Mutating a minibinder against a DUF2917 protein

The target was a DUF2917 domain-containing protein from Aquirhabdus, or possibly one domain of it.

Target sequence: MMQHALSQQPIRIENGQYQSIQCVDGTVWLTCANDDHDYFLTAGESFNLSRCEGVVLSGIEKNTVANLQDLAVIPEYAIV

Starting binder sequence: MRSIKELVRELYDAIDDEGAQEEARRALEGRGPAAWTFAKRDIKSVRKLPGLSKEQIVDRVANHLEVHLELKAEMS

Structure prediction before any mutation:
């Protein structure tokens, strides 16, 4: 897991480089080339990148921070 | 040939008038698969965010679209 300071300049993520992204501060603007929808993540929100091809990220606010995880571990203990 | 930013600005100005979009649509469709669709979607979603001026919206959408077009070209 690595925190990234996202600028307002869009960046691309290589397929398979990261499994998920979580917004820490600000707003992450996320799009996938294989998906018709924009995703806007605010603090605490996460998105699973494994289904995304051609991920593009930017920060809406200039101090946007996100965590990028290169190995996703999905805990089973959240089952109700 | 007009830049992606110029085309996005033209589409922004016509975003609420489908009949006014035709030239921007044709030009964007010539720039890559789904370019017009992405630009239109992004304008509509980003302009709902608070605190962004027209020029900021156009710039953000254009920059984001350029990266997507690069990715889509590599995916073909």
């Amino acid at each position: 897991m690595m925190q990234h300071a996202l600028s307002q300049q869009p960046i691309r993520i290589e397929n398979g480089q990261y499994q998920s992204i979580q917004c820490v501060d600000g707003t992450v603007w996320l799009t996938c080339a294989n998906d018709d929808h924009d995703y806007f993540l605010t603090a605490g929100e996460s998105f699973n990148l494994s289904r995304c091809e051609g991920v593009v990220l930017s920060g809406i606010e200039k101090n946007t921070v996100a965590n990028l995880q290169d190995l996703a571990v999905i805990p089973e203990y959240a089952i109700v | 040939m007009r830049s992606i930013k110029e085309l996005v600005r033209e589409l922004y100005d016509a975003i609420d008038d489908e009949g006014a979009q035709e030239e921007a649509r044709r030009a964007l469709e010539g720039r890559g698969p789904a370019a017009w669709t992405f630009a239109k979607r992004d304008i509509k979603s980003v302009r709902k965010l608070p605190g962004l001026s027209k020029e900021q919206i156009v710039d953000r959408v254009a920059n984001h679209l350029e990266v997507h077009l690069e990715l889509k070209a590599e995916m073909s």

All structures and binding effects here are model predictions, and experiments might show something different.

Introducing H68D into the binder increased its predicted affinity for the target. His68, in helix 4, had hydrogen bonded to the target's Thr31 and rested against Thr31, Cys32, Ala33 and Val56. Asp68 kept the hydrogen bond with much less packing, which suggests that a small polar group suited this spot better than a ring. This variant became the working design.

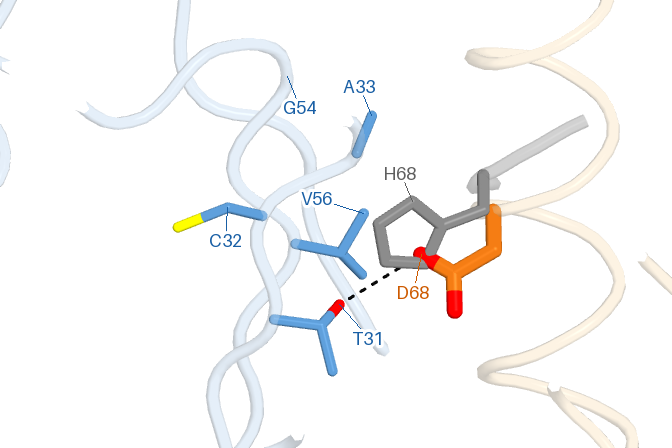
H68D beside target Thr31, Ala33 and Val56, with the old side chain in gray, the new one in orange and target residues in blue. Throughout, dashed lines are the polar contacts of just the one model drawn; a bond that most other predictions lack is treated as absent in the text.

Next came V67D, and relative to the working design, predicted binding deteriorated. Val67, also in helix 4, had touched the target's Pro10, Arg12 and Val56. Asp67 lost Pro10 and formed a salt bridge with Arg12, while the binder's Glu70 replaced Glu74 as another partner of that arginine. The new pairing probably did not repay the cost of putting a charge against nonpolar Val56.

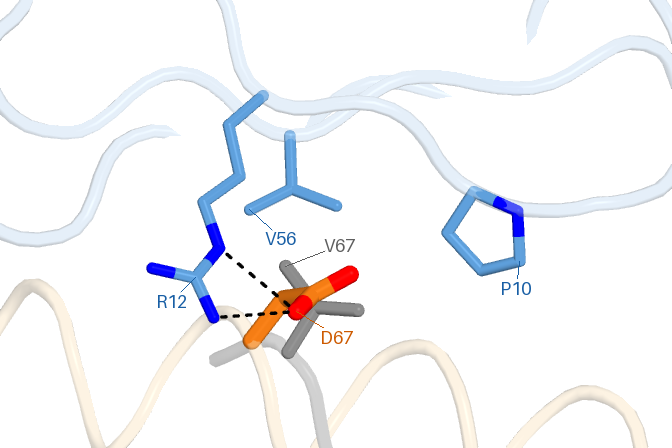
V67D with target Pro10, Arg12 and Val56.

The binder bearing S45Y was predicted to engage the target less tightly than the working design did. Ser45, in helix 3, had hydrogen bonded to the target's Asp38 and lain against Phe40. Tyrosine kept only the Phe40 contact, and the binder's Arg41 and Leu49 lost some packing, as though the large ring had crowded its neighbors.

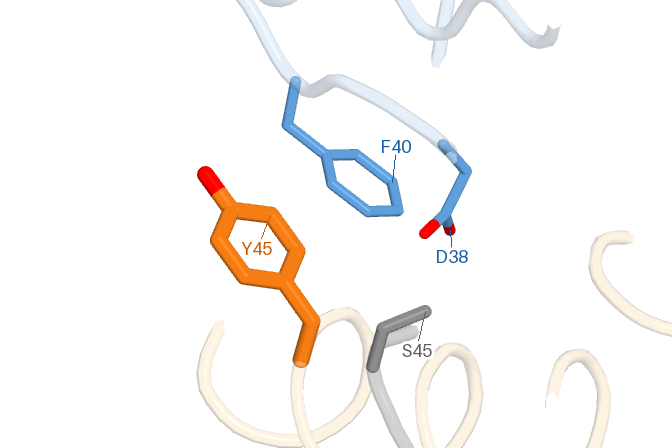
S45Y with target Asp38 and Phe40.

Against the working design, R60L was predicted to make a better binder. Arg60, in helix 4, had touched the target's Gln8 and hydrogen bonded to the backbone of Ile60. Leucine gave up that bond but packed against both residues, and the binder's His64 gained contacts with target Pro10, Leu57 and Ser58. A compact hydrophobic side chain likely matched the isoleucine better than a long charged one. R60L joined H68D in the working design.

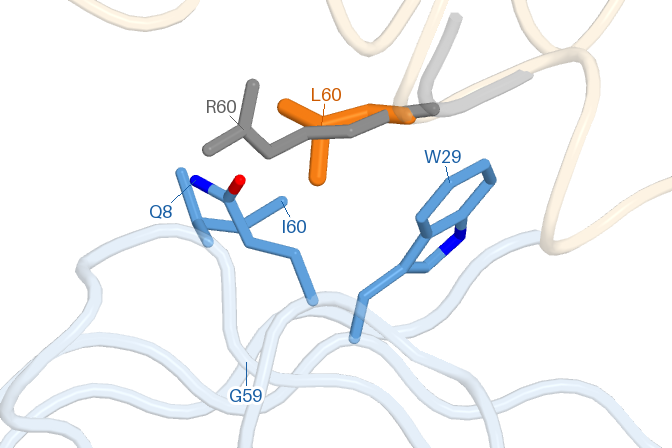
R60L with target Gln8, Trp29, Gly59 and Ile60.

The H64S change seemed to hurt predicted binding badly. His64, in helix 4, had packed against the target's Pro10, Trp29, Thr31, Val56 and Leu57 while hydrogen bonding to Thr31 and Ser58. Serine touched only Trp29. It was apparently too short to replace a ring that both covered the strand surface and paired with its hydroxyl groups.

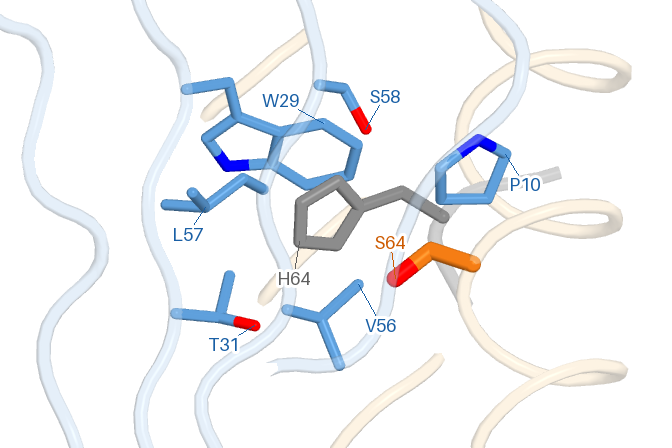
H64S with target Pro10, Trp29, Thr31, Val56 and Ser58.

For D68Y, the computed verdict was a loss. Tyr68 lay across the target's Thr31, Ala33 and Val56 and reached Asp36 with a hydrogen bond, but it lacked the aspartate's bond to Thr31. The binder's Ser45 also lost its bond to target Asp38. As with the original histidine, a ring here touched more of the target yet fared worse, perhaps because its bulk altered how the helices settled.

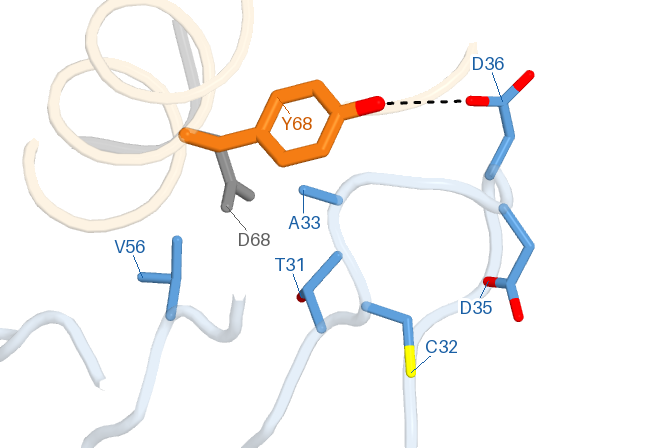
D68Y with target Thr31, Ala33, Asp36 and Val56.

Introducing I15M and V46M together sharply decreased the binder's predicted affinity. Position 15, in a loop, had no steady contact with the target as either residue. In helix 3, Met46 kept the valine's contacts with target Trp29 and Phe40 and added Ile60. Methionine may have overfilled a snug site, or the loop change may have unsettled the binder's fold; the variant could not separate these possibilities.

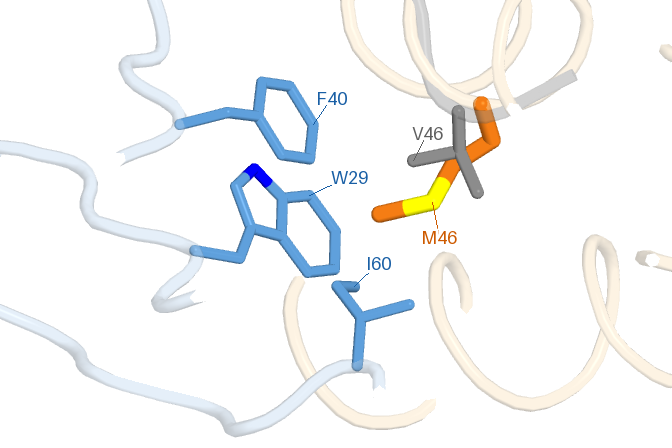
V46M with target Trp29, Phe40 and Ile60.

With L71W, predicted binding fell below that of the working design. Leu71, in helix 4, had rested on the target's Arg12 and Gly54. Tryptophan kept both and extended to Glu14. No lost contact explained the decline, though the bulky ring may have fitted this surface awkwardly.

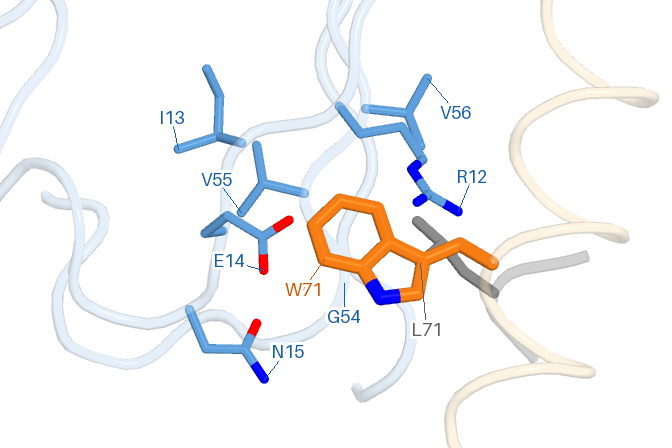
L71W with target Arg12, Glu14 and Gly54.

The binder bearing V46L and L49E was predicted to hold the target far less tightly. Leu46 added target Ile60 to the valine's contacts, while Glu49, in the loop after helix 3, lost Ile60 and kept Phe40. The binder's Asp68 and Lys72 also lost their hydrogen bonds to the target. Both extra bulk and a charge on a hydrophobic patch were plausible causes, and this variant isolated neither.

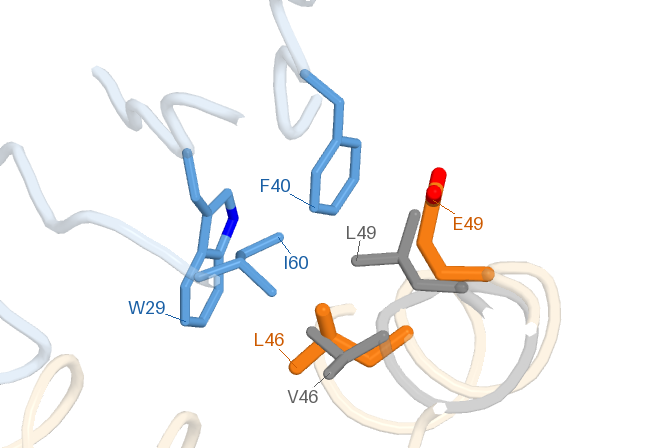
V46L and L49E with target Trp29, Phe40 and Ile60.

Against the working design, H64F with D68Y was predicted to leave a poorer binder. Phe64 kept the histidine's packing and added target Leu30, but could not hydrogen bond to Thr31 or Ser58. Tyr68 again traded its predecessor's Thr31 bond for one to target Asp36. Since D68Y had already fared worse alone, the effect of phenylalanine remained unclear, beyond its failure to rescue the tyrosine.

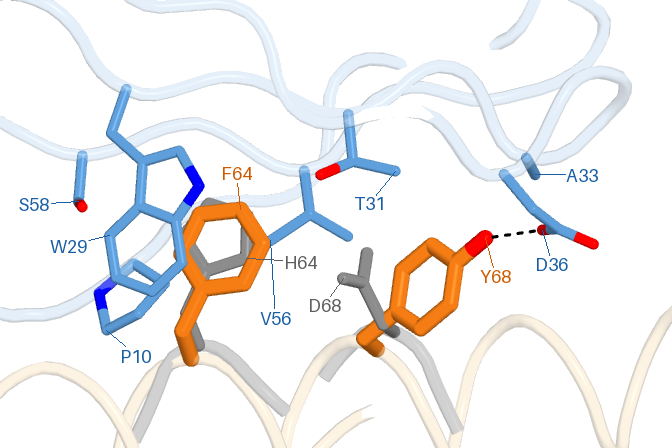
H64F and D68Y with target Trp29, Thr31, Asp36, Val56 and Ser58.

The paired S45H and N63D changes seemed to hurt in the prediction. His45 preserved the serine's hydrogen bond to target Asp38 and its contact with Phe40, and Asp63, in helix 4, touched target Pro10 as the asparagine had. However, the binder's His64 lost its contacts with Pro10, Leu57 and Ser58. Either mutation might have shifted that residue.

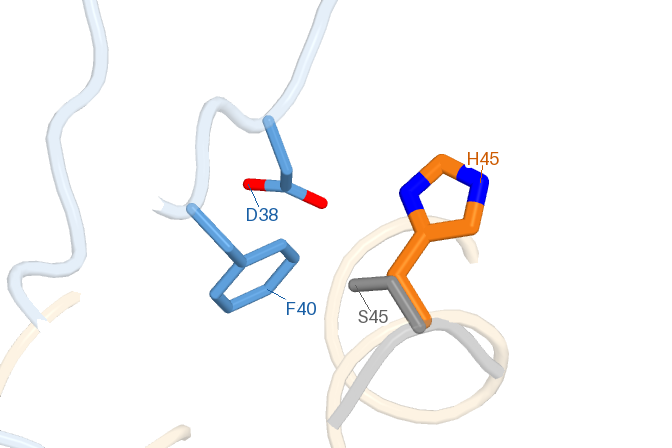
S45H with target Asp38 and Phe40.

For R41N with V67A, the computed verdict was a heavy loss. Arg41, in helix 3, had lain against the target's Asp36 and Asp38 and hydrogen bonded to the Asp36 backbone, whereas asparagine made no steady contact. Ala67 no longer reached target Arg12, and the binder's His64 lost some packing. Losing a positive charge by the acidic loop and shrinking a nonpolar contact could both have contributed.

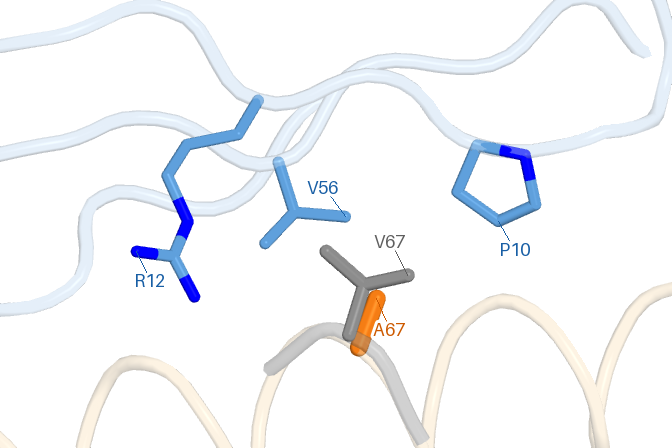
V67A with target Pro10, Arg12 and Val56.

Introducing G30E and D42H increased the binder's predicted affinity. Position 30, in helix 2, made no steady target contact before or after. Asp42, in helix 3, had touched the target's Trp29 while sitting close to the like charge of Asp38. His42 kept Trp29 and hydrogen bonded to Asp38, although the binder's Arg41 and Ser45 lost their hydrogen bonds to the target. Relief of repulsion was a plausible reason for the gain, but replacing glycine may also have steadied helix 2. Both mutations entered the working design.

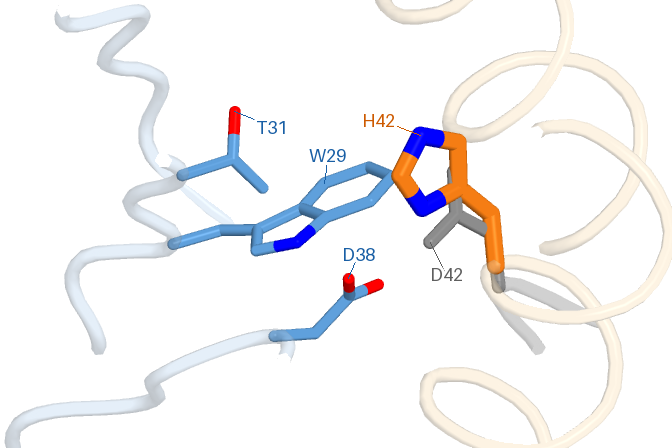
D42H with target Trp29, Thr31 and Asp38.

With H42A, predicted binding stayed about level with the working design. Alanine still touched the target's Trp29 but lost the bond to Asp38, while the binder's Phe38 gained contacts with target Trp29 and Thr31. The histidine's bond thus looked dispensable, consistent with the idea that avoiding a negative charge mattered more. The working design kept His42.

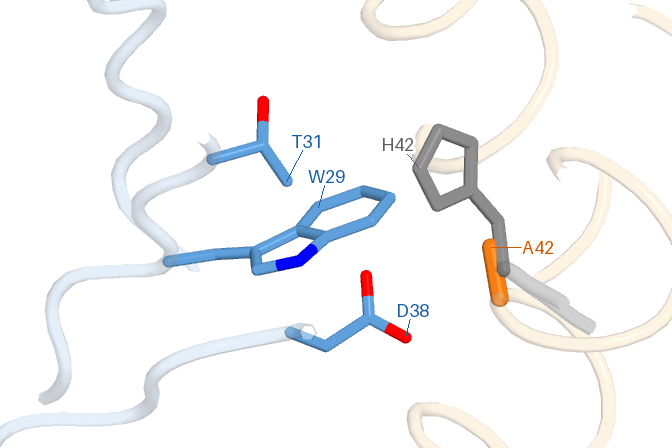
H42A with target Trp29, Thr31 and Asp38.

The binder bearing V46A was predicted to engage the target much less tightly. Valine had packed against the target's Trp29 and Phe40, and alanine held contact with neither. The binder's Arg41 and Ser45 regained their hydrogen bonds, but these did not compensate. Covering the two aromatic side chains appeared to be worth more than those polar contacts.

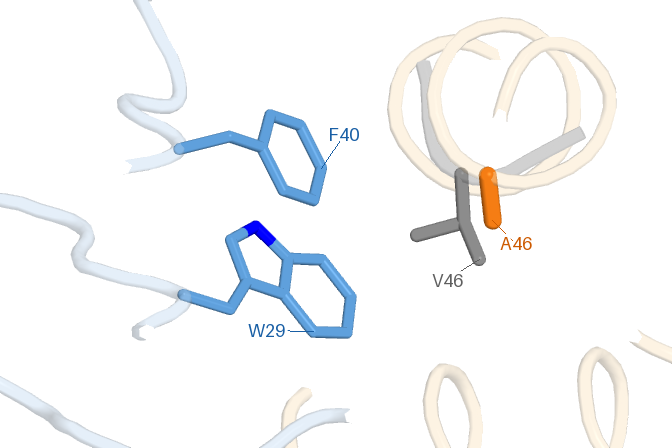
V46A with target Trp29 and Phe40.

Against the working design, the reversion D68H was predicted to leave a far poorer binder. By now Asp68 only grazed the target's Thr31 and Val56, and the restored histidine rested on Ala33 without bonding to Thr31. The contacts did not explain so large a drop, but aspartate had again outperformed a ring at this position.

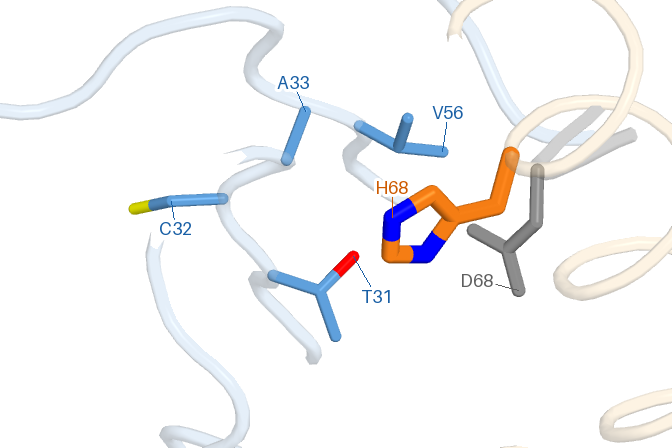
D68H with target Thr31, Cys32, Ala33 and Val56.

The L52Y and E74D changes together seemed to do great harm to predicted binding. Leu52, in the loop before helix 4, had packed against the target's Ile60, whereas tyrosine hydrogen bonded to that residue's backbone. In helix 4, Asp74 kept the glutamate's salt bridge to target Arg12. Lost hydrophobic packing may have been responsible, although the shorter acid could not be ruled out.

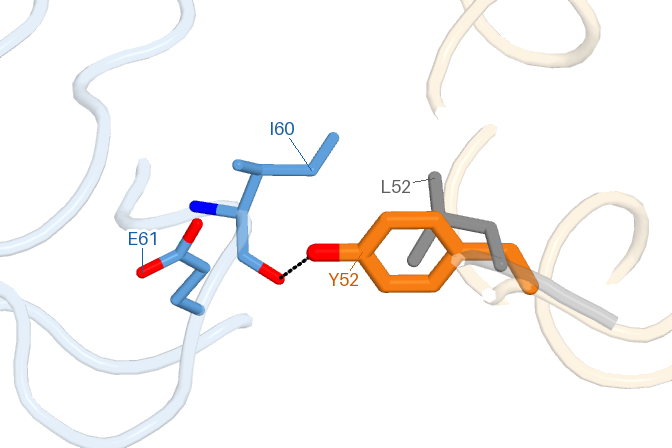
L52Y with target Ile60 and Glu61.

For V67I with M75S, the computed verdict was a large loss. Ile67 touched the same target residues as valine, namely Pro10, Arg12 and Val56. Met75, near the end of helix 4, had rested on target Ala33, and serine made no steady contact. That loss was the visible change, but crowding by isoleucine might also have played a part.

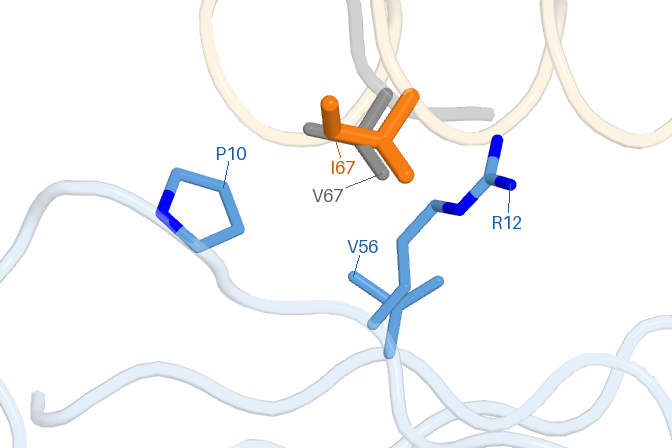
V67I with target Pro10, Arg12 and Val56.

Introducing L49E alone greatly decreased the binder's predicted affinity. Glutamate touched the target's Phe40 and Ile60 just as leucine had, so the likely problem was chemical: a carboxylate pays to shed water, and nonpolar neighbors offer nothing in return. This mutation might therefore have accounted for the earlier drop with V46L and L49E, leaving the effect of Leu46 unresolved.

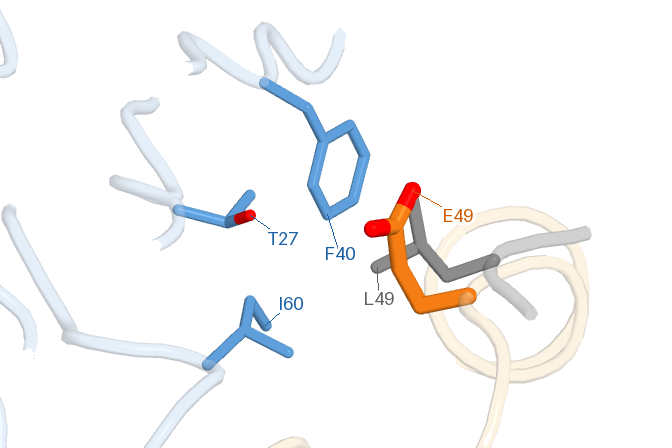
L49E with target Thr27, Phe40 and Ile60.

The best design overall carried G30E, D42H, R60L and H68D. It was predicted to bind far better than the starting binder, with a confidently modelled interface.

Final binder sequence: MRSIKELVRELYDAIDDEGAQEEARRALEERGPAAWTFAKRHIKSVRKLPGLSKEQIVDLVANHLEVDLELKAEMS

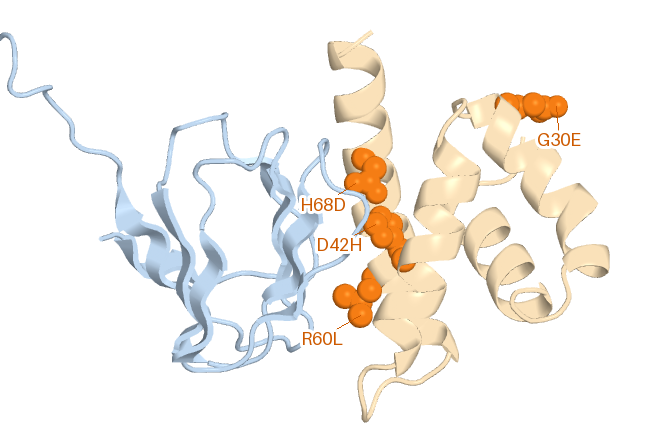
The whole final complex, with the target in pale blue, the binder in pale orange and the side chains that differ from the start as orange spheres.

The predictions favor a binder that covers the target's Trp29, Phe40 and Ile60 with modestly sized hydrophobic side chains: valine at 46 and leucines at 49 and 60, with Leu52 alongside. They favor histidine at 64, where it can both pack on the strands and hydrogen bond to target Thr31, and valine at 67 against target Pro10 and Val56. Near the target's Asp36 and Asp38, the preferred design has Arg41, a small Ser45 and a neutral residue at 42, where histidine and alanine did about equally well. Aspartate is favored at 68, while Leu71, Glu74 and Met75 cover the edge formed by target Arg12, Gly54 and Ala33. Support for positions 41, 52, 74 and 75 is less direct, since they were changed only in pairs.

The predictions argue against acids at 49 or 67, against shrinking 46 or 64, and against large rings at 45, 68 or 71. On this target, they reward side chains that match the local size and polarity more than ones that simply add contacts.